Mutating an antibody Fv against the copper chaperone CopZ

Target, CopZ from the Terrabacteria group: MENAVIHVNGMSCQHCVNAVTNAVGALSGVSDVKVDLKAKTATVDFDKDKVTLDKIKAAIEDQGYDVV

Starting Fv: VH: QVQLVQSGAEVKKPGASVKVSCKASGYTFKRYRIHWVRQAPGQGLEWMGTISFYLDTANYAQKFQGRVSMTRDTSTSTVYMELSSLRYEDTAVYYCARELRIRNRKRGRRVLFIIDYWGQGTLVTVSS VL: QSVLTQPASVSGSPGQSITISCTGTSSDVEDDGGFSWYQQHPGKAPKLMIYEDSKRASGVSSRFSGSKSGNTASLTISGLQAEDEADYYCFSLIFRLIGVFGGGTKLTVL

This is the structural model for those sequences.
Amino acid sequence: MENAVIHVNGMSCQHCVNAVTNAVGALSGVSDVKVDLKAKTATVDFDKDKVTLDKIKAAIEDQGYDVV
Amino acid sequence: QVQLVQSGAEVKKPGASVKVSCKASGYTFKRYRIHWVRQAPGQGLEWMGTISFYLDTANYAQKFQGRVSMTRDTSTSTVYMELSSLRYEDTAVYYCARELRIRNRKRGRRVLFIIDYWGQGTLVTVSS
Amino acid sequence: QSVLTQPASVSGSPGQSITISCTGTSSDVEDDGGFSWYQQHPGKAPKLMIYEDSKRASGVSSRFSGSKSGNTASLTISGLQAEDEADYYCFSLIFRLIGVFGGGTKLTVL
């Protein structure tokens, strides 16, 4: 199990938190997603054998947020 | 040159399913979402849903939830829209369209999604 | 729920200006990315004209302009020409995921 802290621009409200949480959480291999609006981060626990960090970042970008 | 080429017209009976293809040429689909939009004769545009080509994930309009499936094939750069349990009111031209992402770093730095290039459309006729 | 309301038709004479309205009932997003406008001629796929409320798509004449006030987007076409006769749709992408088209407005150039 891996843990990553992903920096995300463009998140400003609870709808943003929900969008990122749902999109990343739907990926097979992701076990936890925590979004912090003040820190502008998504912290993700995942199985590197099932999902890549690049796909996690892509899921966030598909919600319209900029991954740093 | 970017092109979205859709499969040909189809005639189906009520209760059947239809699967429309949309093939990209001139670029790869890798990070783009593809939208599906239909237009019944004499009617307006109706958004059906979107598929992320890279992630193979789809989001559907509530009206079509349970009847529509959007999938992709990376080897052919093709996306598919399948509509099941067809009714007469599903008679329409079905379009695929490419989403373009525009980054705006000046405004705390949202990505804008616009629908830019459209396929030629596929007429699906549902008749007995 | 989310509905974009447009007049069914508008008309104008060559050389005049017309405005097509698009009114949303509400917005649940803090920043919905704005309204887009599409032009559709008979038998053709739609063409993007305006995005983010007021930005013209590449190759679109400066005769087309867009604006927004509150929940109402407006498309203004100045110097009407015969080729402007088409259907016009507003569009919004709610939560960056859910697309909504207006009902469409048929523009007739008399």
């Amino acid at each position: 199990m891996e843990n990553a802290v992903i920096h995300v621009n463009g998140m400003s409200c609870q709808h943003c938190v929900n969008a990122v949480t749902n999109a990343v959480g739907a990926l097979s291999g992701v076990s936890d997603v925590k979004v912090d609006l003040k820190a502008k981060t998504a912290t993700v626990d995942f199985d590197k054998d099932k999902v890549t960090l690049d796909k996690i970042k892509a899921a966030i970008e598909d919600q319209g947020y900029d991954v740093v | 040159q970017v092109q979205l080429v859709q499969s040909g017209a189809e005639v189906k009976k009520p209760g059947a399913s239809v699967k429309v293809s949309c093939k990209a040429s001139g670029y790869t689909f890798k990070r783009y979402r593809i939208h599906w939009v239909r237009q019944a004769p004499g009617q307006g545009l109706e958004w059906m849903g979107t598929i992320s080509f890279y992630l193979d994930t789809a989001n559907y309009a509530q009206k079509f939830q349970g009847r529509v499936s959007m999938t992709r094939d990376t080897s052919t750069s093709t996306v598919y829209m399948e509509l099941s349990s067809l009714r007469y009111e599903d008679t329409a031209v079905y379009y695929c369209a490419r989403e373009l992402r525009i980054r705006n770093r000046k405004r705390g730095r949202r990505v804008l999604f616009i629908i830019d290039y459209w396929g030629q459309g596929t007429l699906v006729t549902v008749s007995s | 729920q989310s509905v974009l309301t447009q007049p069914a038709s508008v008309s104008g004479s060559p050389g005049q200006s017309i405005t097509i309205s698009c009114t949303g009932t509400s917005s649940d997003v803090e920043d919905d990315g704005g309204f887009s406008w599409y032009q559709q001629h008979p038998g053709k796929a739609p063409k993007l004209m305006i995005y983010e409320d007021s930005k013209r798509a590449s190759g679109v004449s400066s005769r087309f302009s867009g604006s927004k006030s509150g929940n109402t987007a407006s498309l203004t076409i100045s110097g009407l020409q015969a080729e402007d006769e088409a259907d016009y749709y507003c569009f919004s992408l709610i939560f960056r995921l859910i697309g909504v088209f207006g009902g469409g407005t048929k523009l007739t150039v008399l």

The site centred on an acid-rich helical stretch of CopZ, D54 to Q63, the following loop, G64 to D66, and a second loop around G10. Binder residues are labelled VH or VL and numbered sequentially along each chain; unlabelled residues are the target's. All structures and binding changes were computed, and none was checked by measurement. Each variant was built on and compared with the reference, the best design so far.

1. The first variant changed VH L to H at position 55, VH R to G at 110 and VL L to M at 97. Honestly, it looked like a predicted step backward. VH L55 had rested against K55, A58 and A59, VH R110 against G10, and VL L97 had grazed Q63. The variant could not be placed reliably, but polar histidine may have suited the alanine patch less than leucine.

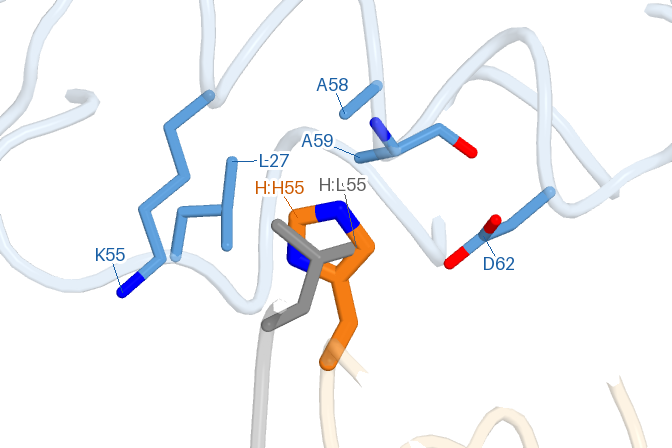
VH L to H at position 55 near K55, A58 and A59, with the old side chain gray, the new orange and target residues blue. Here and below, any dashes link polar atoms that lie close in one sampled model; a bond that most other predictions lack is treated as absent in the text.

2. Incorporating VH R to N at position 31 and VH S to D at 52 was predicted to reduce affinity. The arginine had formed salt bridges with D54 and E61, and the serine a hydrogen bond with D62. No dependable pose emerged. Removing positive charge and adding negative charge plausibly worked against this acidic surface.

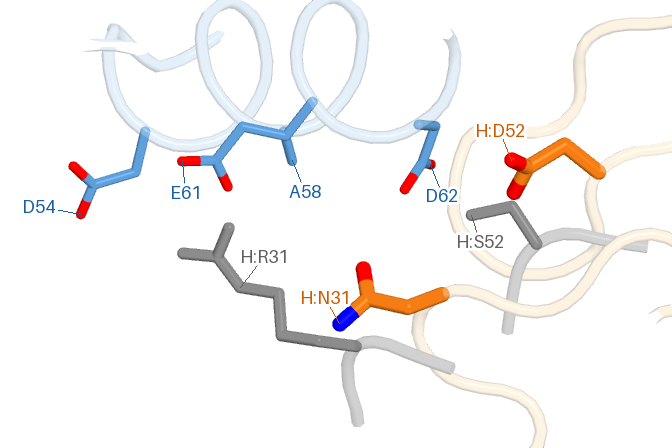
VH R to N at position 31 and S to D at 52, with D54, E61 and D62.

3. Introduced together, VH Y to Q at position 54 and VH L to E at 55 were a predicted setback. The tyrosine had hydrogen-bonded to D54 and lain against D54, K55 and A58, beside the leucine. The new placement was uncertain; flexible polar side chains probably covered the helix less well.

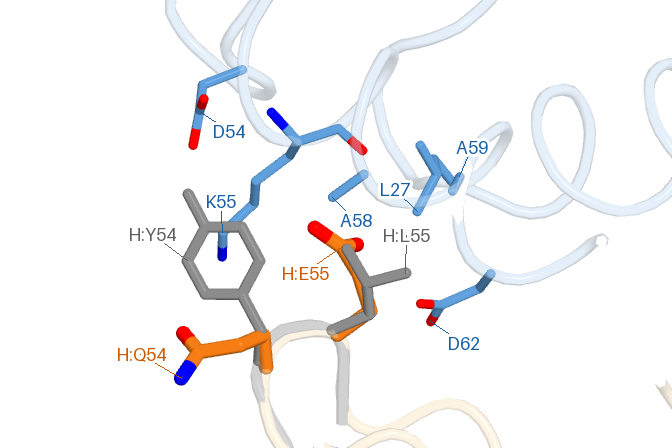
VH Y to Q at position 54 and L to E at 55, laid onto the earlier pose near D54, K55, A58 and A59.

4. Changing VH R to K at position 103, VH V to L at 111 and VL L to Y at 97 seemed to help predicted binding, giving a new reference. Lysine kept the salt bridge to D66 and also packed against it. Leucine kept valine's backbone hydrogen bond and packing with G64 while reaching E61, Y65 and D66. VL Y97 still only grazed Q63. The broader packing may have outweighed lost hydrogen bonds from VH R33 to D62 and VL R96 to Y65.

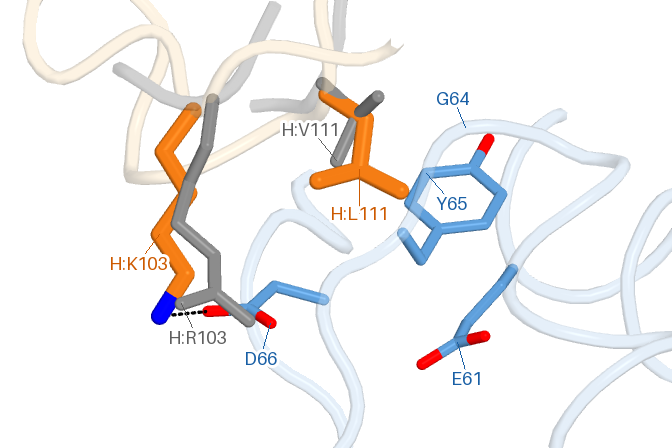
VH V to L at position 111 and R to K at 103, with E61, G64, Y65 and D66.

5. With VH R to G at position 109 and VL G to N at 33, the model showed an improvement, and both were kept. Glycine gave up arginine's packing against N9, and VL 33 had no lasting contact either way. Neighbouring VH R110 traded a backbone contact at G10 for hydrogen bonds to the Q63 and G64 backbones, so glycine may have let the loop settle differently.

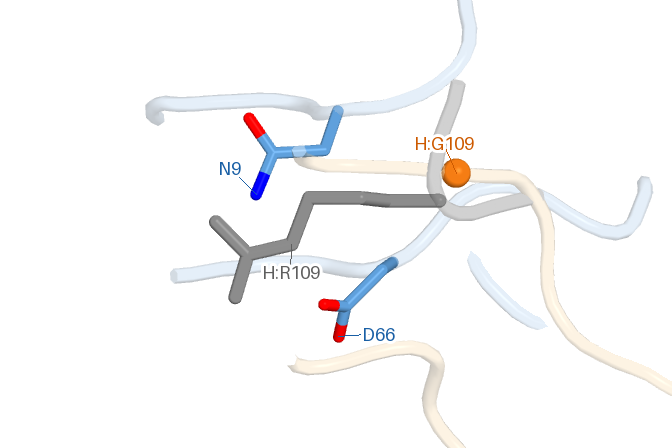
VH R to G at position 109, with N9 and D66.

6. Incorporating VH T to I at position 57 and VL D to V at 28 boosted predicted affinity, and this became the reference. Neither old residue had held the target. Isoleucine merely brushed L27, valine made no steady contact, and a salt bridge from VH K30 to D54 disappeared. The contacts did not explain the gain.

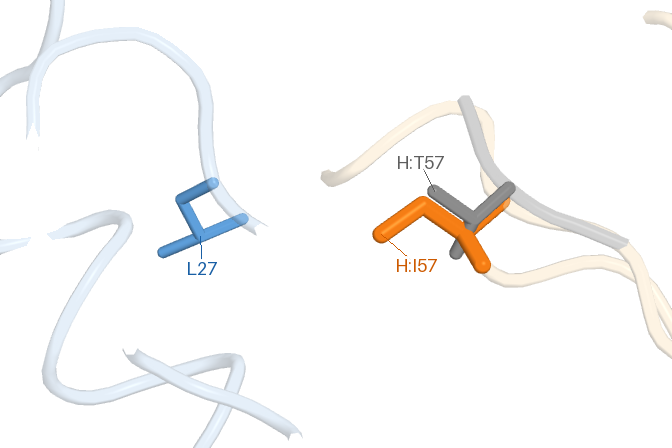
VH T to I at position 57, with L27.

7. Introduced into this reference, VH L to Y at position 55 and VH L to F at 111 were a large predicted setback. Tyrosine lost leucine's contact with A59; phenylalanine lost G64 and Y65, including the backbone hydrogen bond. The pose shifted, and VH R31 and VH Y54 let go of D54. One or both rings were probably too bulky.

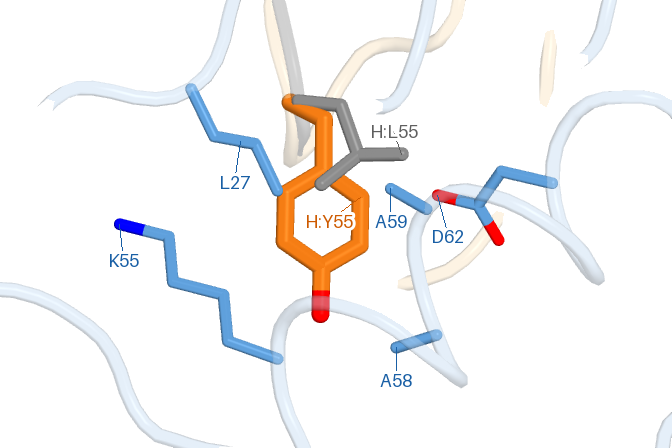
VH L to Y at position 55 near K55, A58 and A59, with the old binder laid onto the new pose.

8. Reverting VH K to R at position 103 and VH G to R at 109 seemed to do little to predicted binding, so the reference stayed. VH R103 bridged E61 as well as D66. VH R109 only skimmed the target, losing a backbone hydrogen bond to D66 that glycine showed by this stage. Gain and loss may have cancelled.

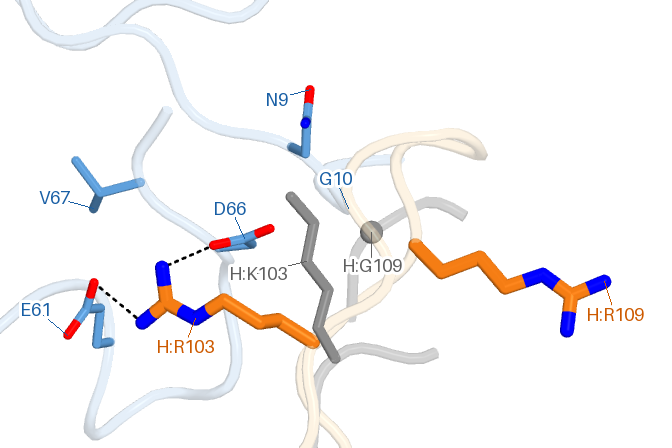
VH K to R at position 103 and G to R at 109, with N9, G10, E61 and D66.

9. This variant carried VH Y to A at position 54, VH F to L at 113 and VL F to Y at 95. It looked like a long step backward in prediction. VH Y54 had covered the helix and VH F113 had lain on D62 and G64, while VL F95 hardly met H15. No trustworthy pose resulted, perhaps because the smaller VH side chains left too little packing surface.

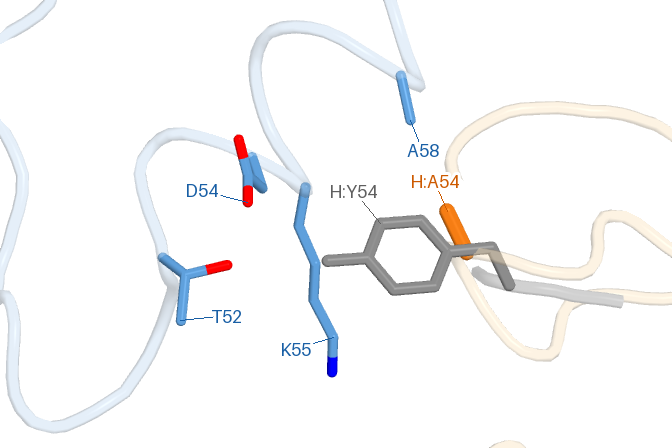
VH Y to A at position 54, with T52, D54, K55 and A58.

10. Incorporating VH R to S at position 105, VH G to P at 108 and VH L to A at 112 raised predicted affinity, and all were carried forward. Positions 105 and 112 had no steady contact before or after. Proline gave up glycine's backbone hydrogen bond with G10. It may have stiffened the long CDR-H3 loop helpfully, but the contacts offered no explanation.

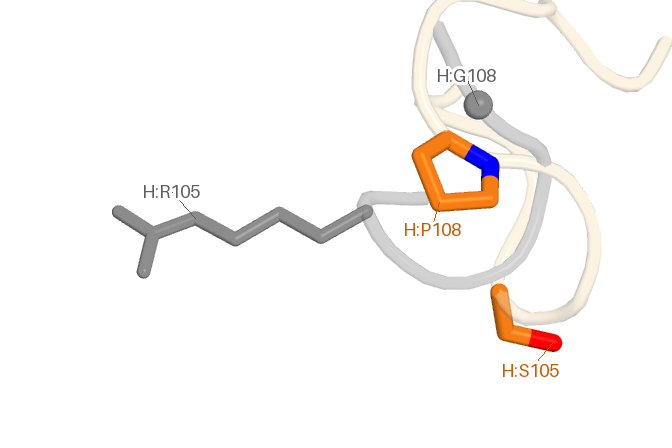
VH G to P at position 108 and R to S at 105, with no target residue close enough to draw.

11. Introduced together, VH K to T at position 30, VH D to G at 56 and VL E to G at 30 set predicted binding back. The lysine's salt bridge to D54, present again in the reference, was lost, and VH Y54 lost its hydrogen bond to D54 and packing on A58. The other mutated positions made no steady contact. A looser hold around D54 was the likely cost.

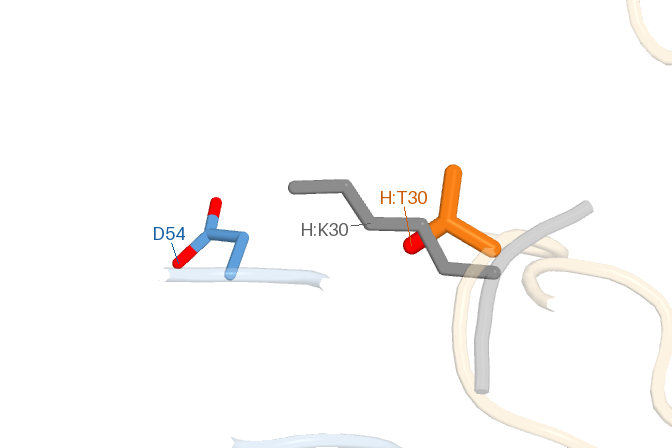
VH K to T at position 30, with D54.

12. Changing VH S to R at position 52, VH R to G at 101 and VH L to N at 111 seemed to hurt predicted binding badly. The serine had only grazed D62, but VH R101 had formed a salt bridge with it, and VH L111 had spanned E61 and G64 to D66. The complex could not be modelled with confidence. Arginine at VH 52 apparently could not make up for the lost charge and packing.

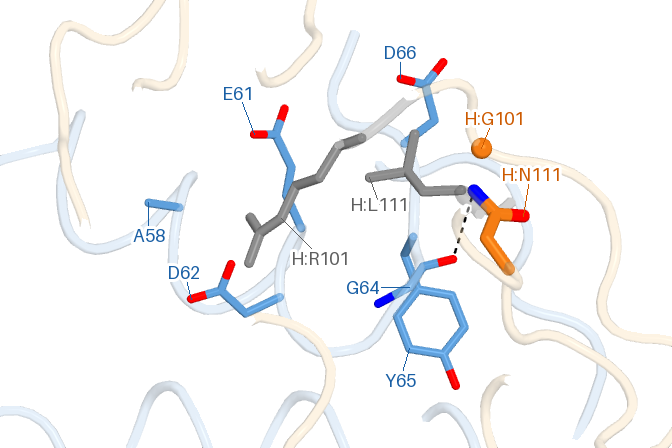
VH R to G at position 101 and L to N at 111, with E61, D62, G64, Y65 and D66.

13. Honestly, VH Y to D at position 54 with VH L to W at 111 looked far worse in the model. Aspartate formed a salt bridge with K55 but lost tyrosine's packing and its hydrogen bond to the target's D54. Tryptophan held G64 and Y65 but not E61 or D66, and VH K103 lost its bridge to D66. New hydrogen bonds to D62, G10 and S12 did not appear to compensate.

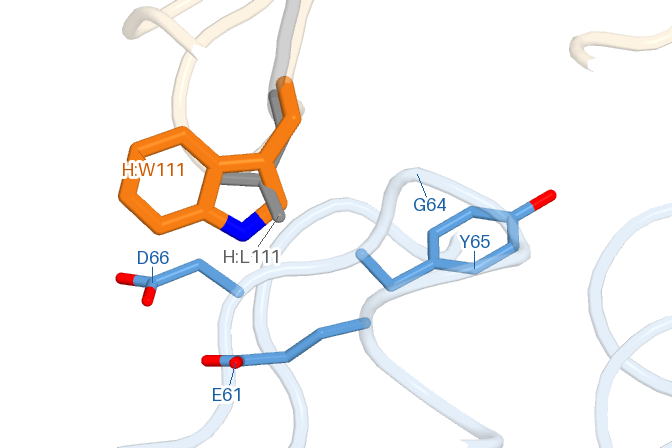
VH L to W at position 111, with E61, G64, Y65 and D66.

14. Incorporating VH F to S at position 29 and VH K to R at 106 left predicted affinity about the same, and the reference stood. Neither position steadily touched the target before or after, consistent with the neutral result.

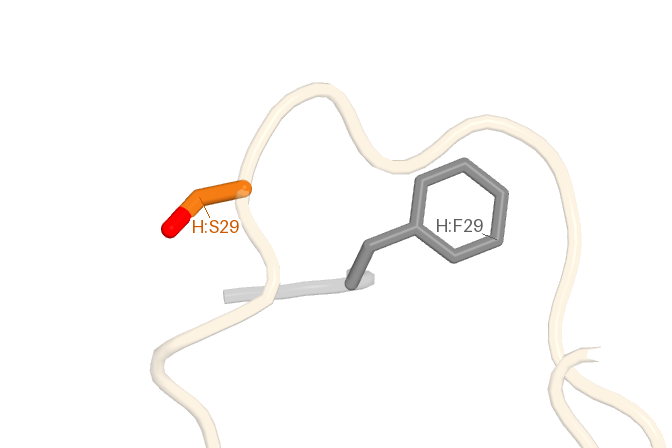
VH F to S at position 29, with the old binder laid onto the new pose and no target residue close enough to draw.

15. Introduced together, VH R to G at position 31, VH G to I at 109 and VL R to T at 96 were a severe predicted setback. VH R31 had bridged D54 and E61, VH G109 had bonded to the D66 backbone, and VL R96 had leaned on Q63. No reliable placement was found. Losing VH R31 was a plausible cause, as in variant 2, though it was never mutated alone.

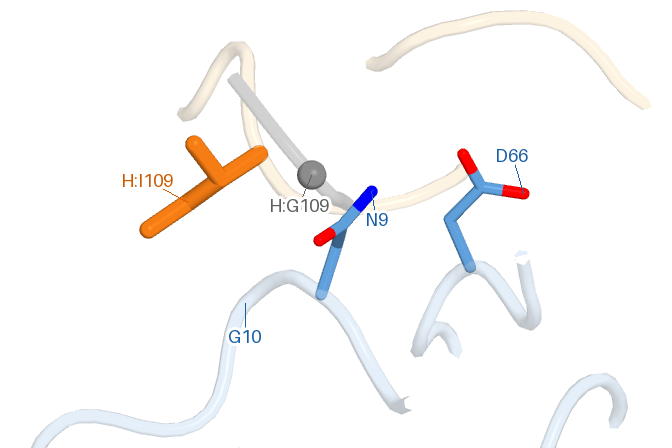
VH G to I at position 109, with N9, G10 and D66.

The best design was variant 10, which included the mutations of variants 4, 5 and 6. Its modelled interface was confident and its predicted binding far better than the start's.

Final Fv: VH: QVQLVQSGAEVKKPGASVKVSCKASGYTFKRYRIHWVRQAPGQGLEWMGTISFYLDIANYAQKFQGRVSMTRDTSTSTVYMELSSLRYEDTAVYYCARELRIKNSKRPGRLAFIIDYWGQGTLVTVSS VL: QSVLTQPASVSGSPGQSITISCTGTSSVVEDDNGFSWYQQHPGKAPKLMIYEDSKRASGVSSRFSGSKSGNTASLTISGLQAEDEADYYCFSLIFRYIGVFGGGTKLTVL

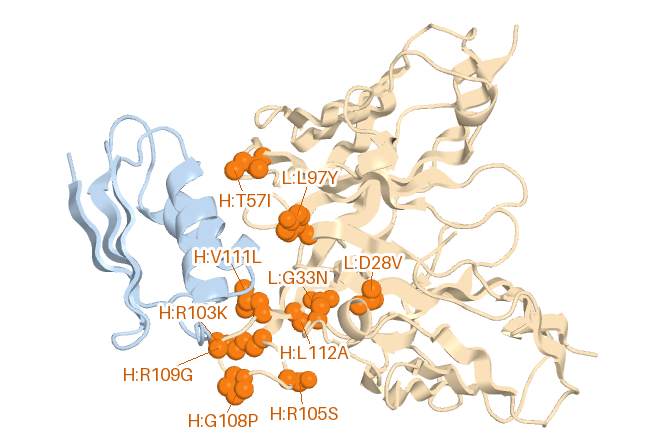
The final complex, with CopZ pale blue, the Fv pale orange and side chains that differ from the start as orange spheres.

Because mutations always came in groups, preferences at single positions remained inferences. The predictions favored positive charges facing the target's acids: VH K30 at D54, VH R31 at D54 and E61, VH R101 at D62, and lysine or arginine at VH 103 for D66. They favored tyrosine at VH 54 and leucine at VH 55 on the helix around K55 and A58. Along G64 to D66, they favored leucine at VH 111 with its backbone hydrogen bond, supported by VH G109, VH R110 and VH F113, with VL R96 on Q63. They disfavored removing those positive charges, adding acids at VH 52, 54 or 55, shrinking VH Y54, and replacing either leucine with an aromatic or polar residue.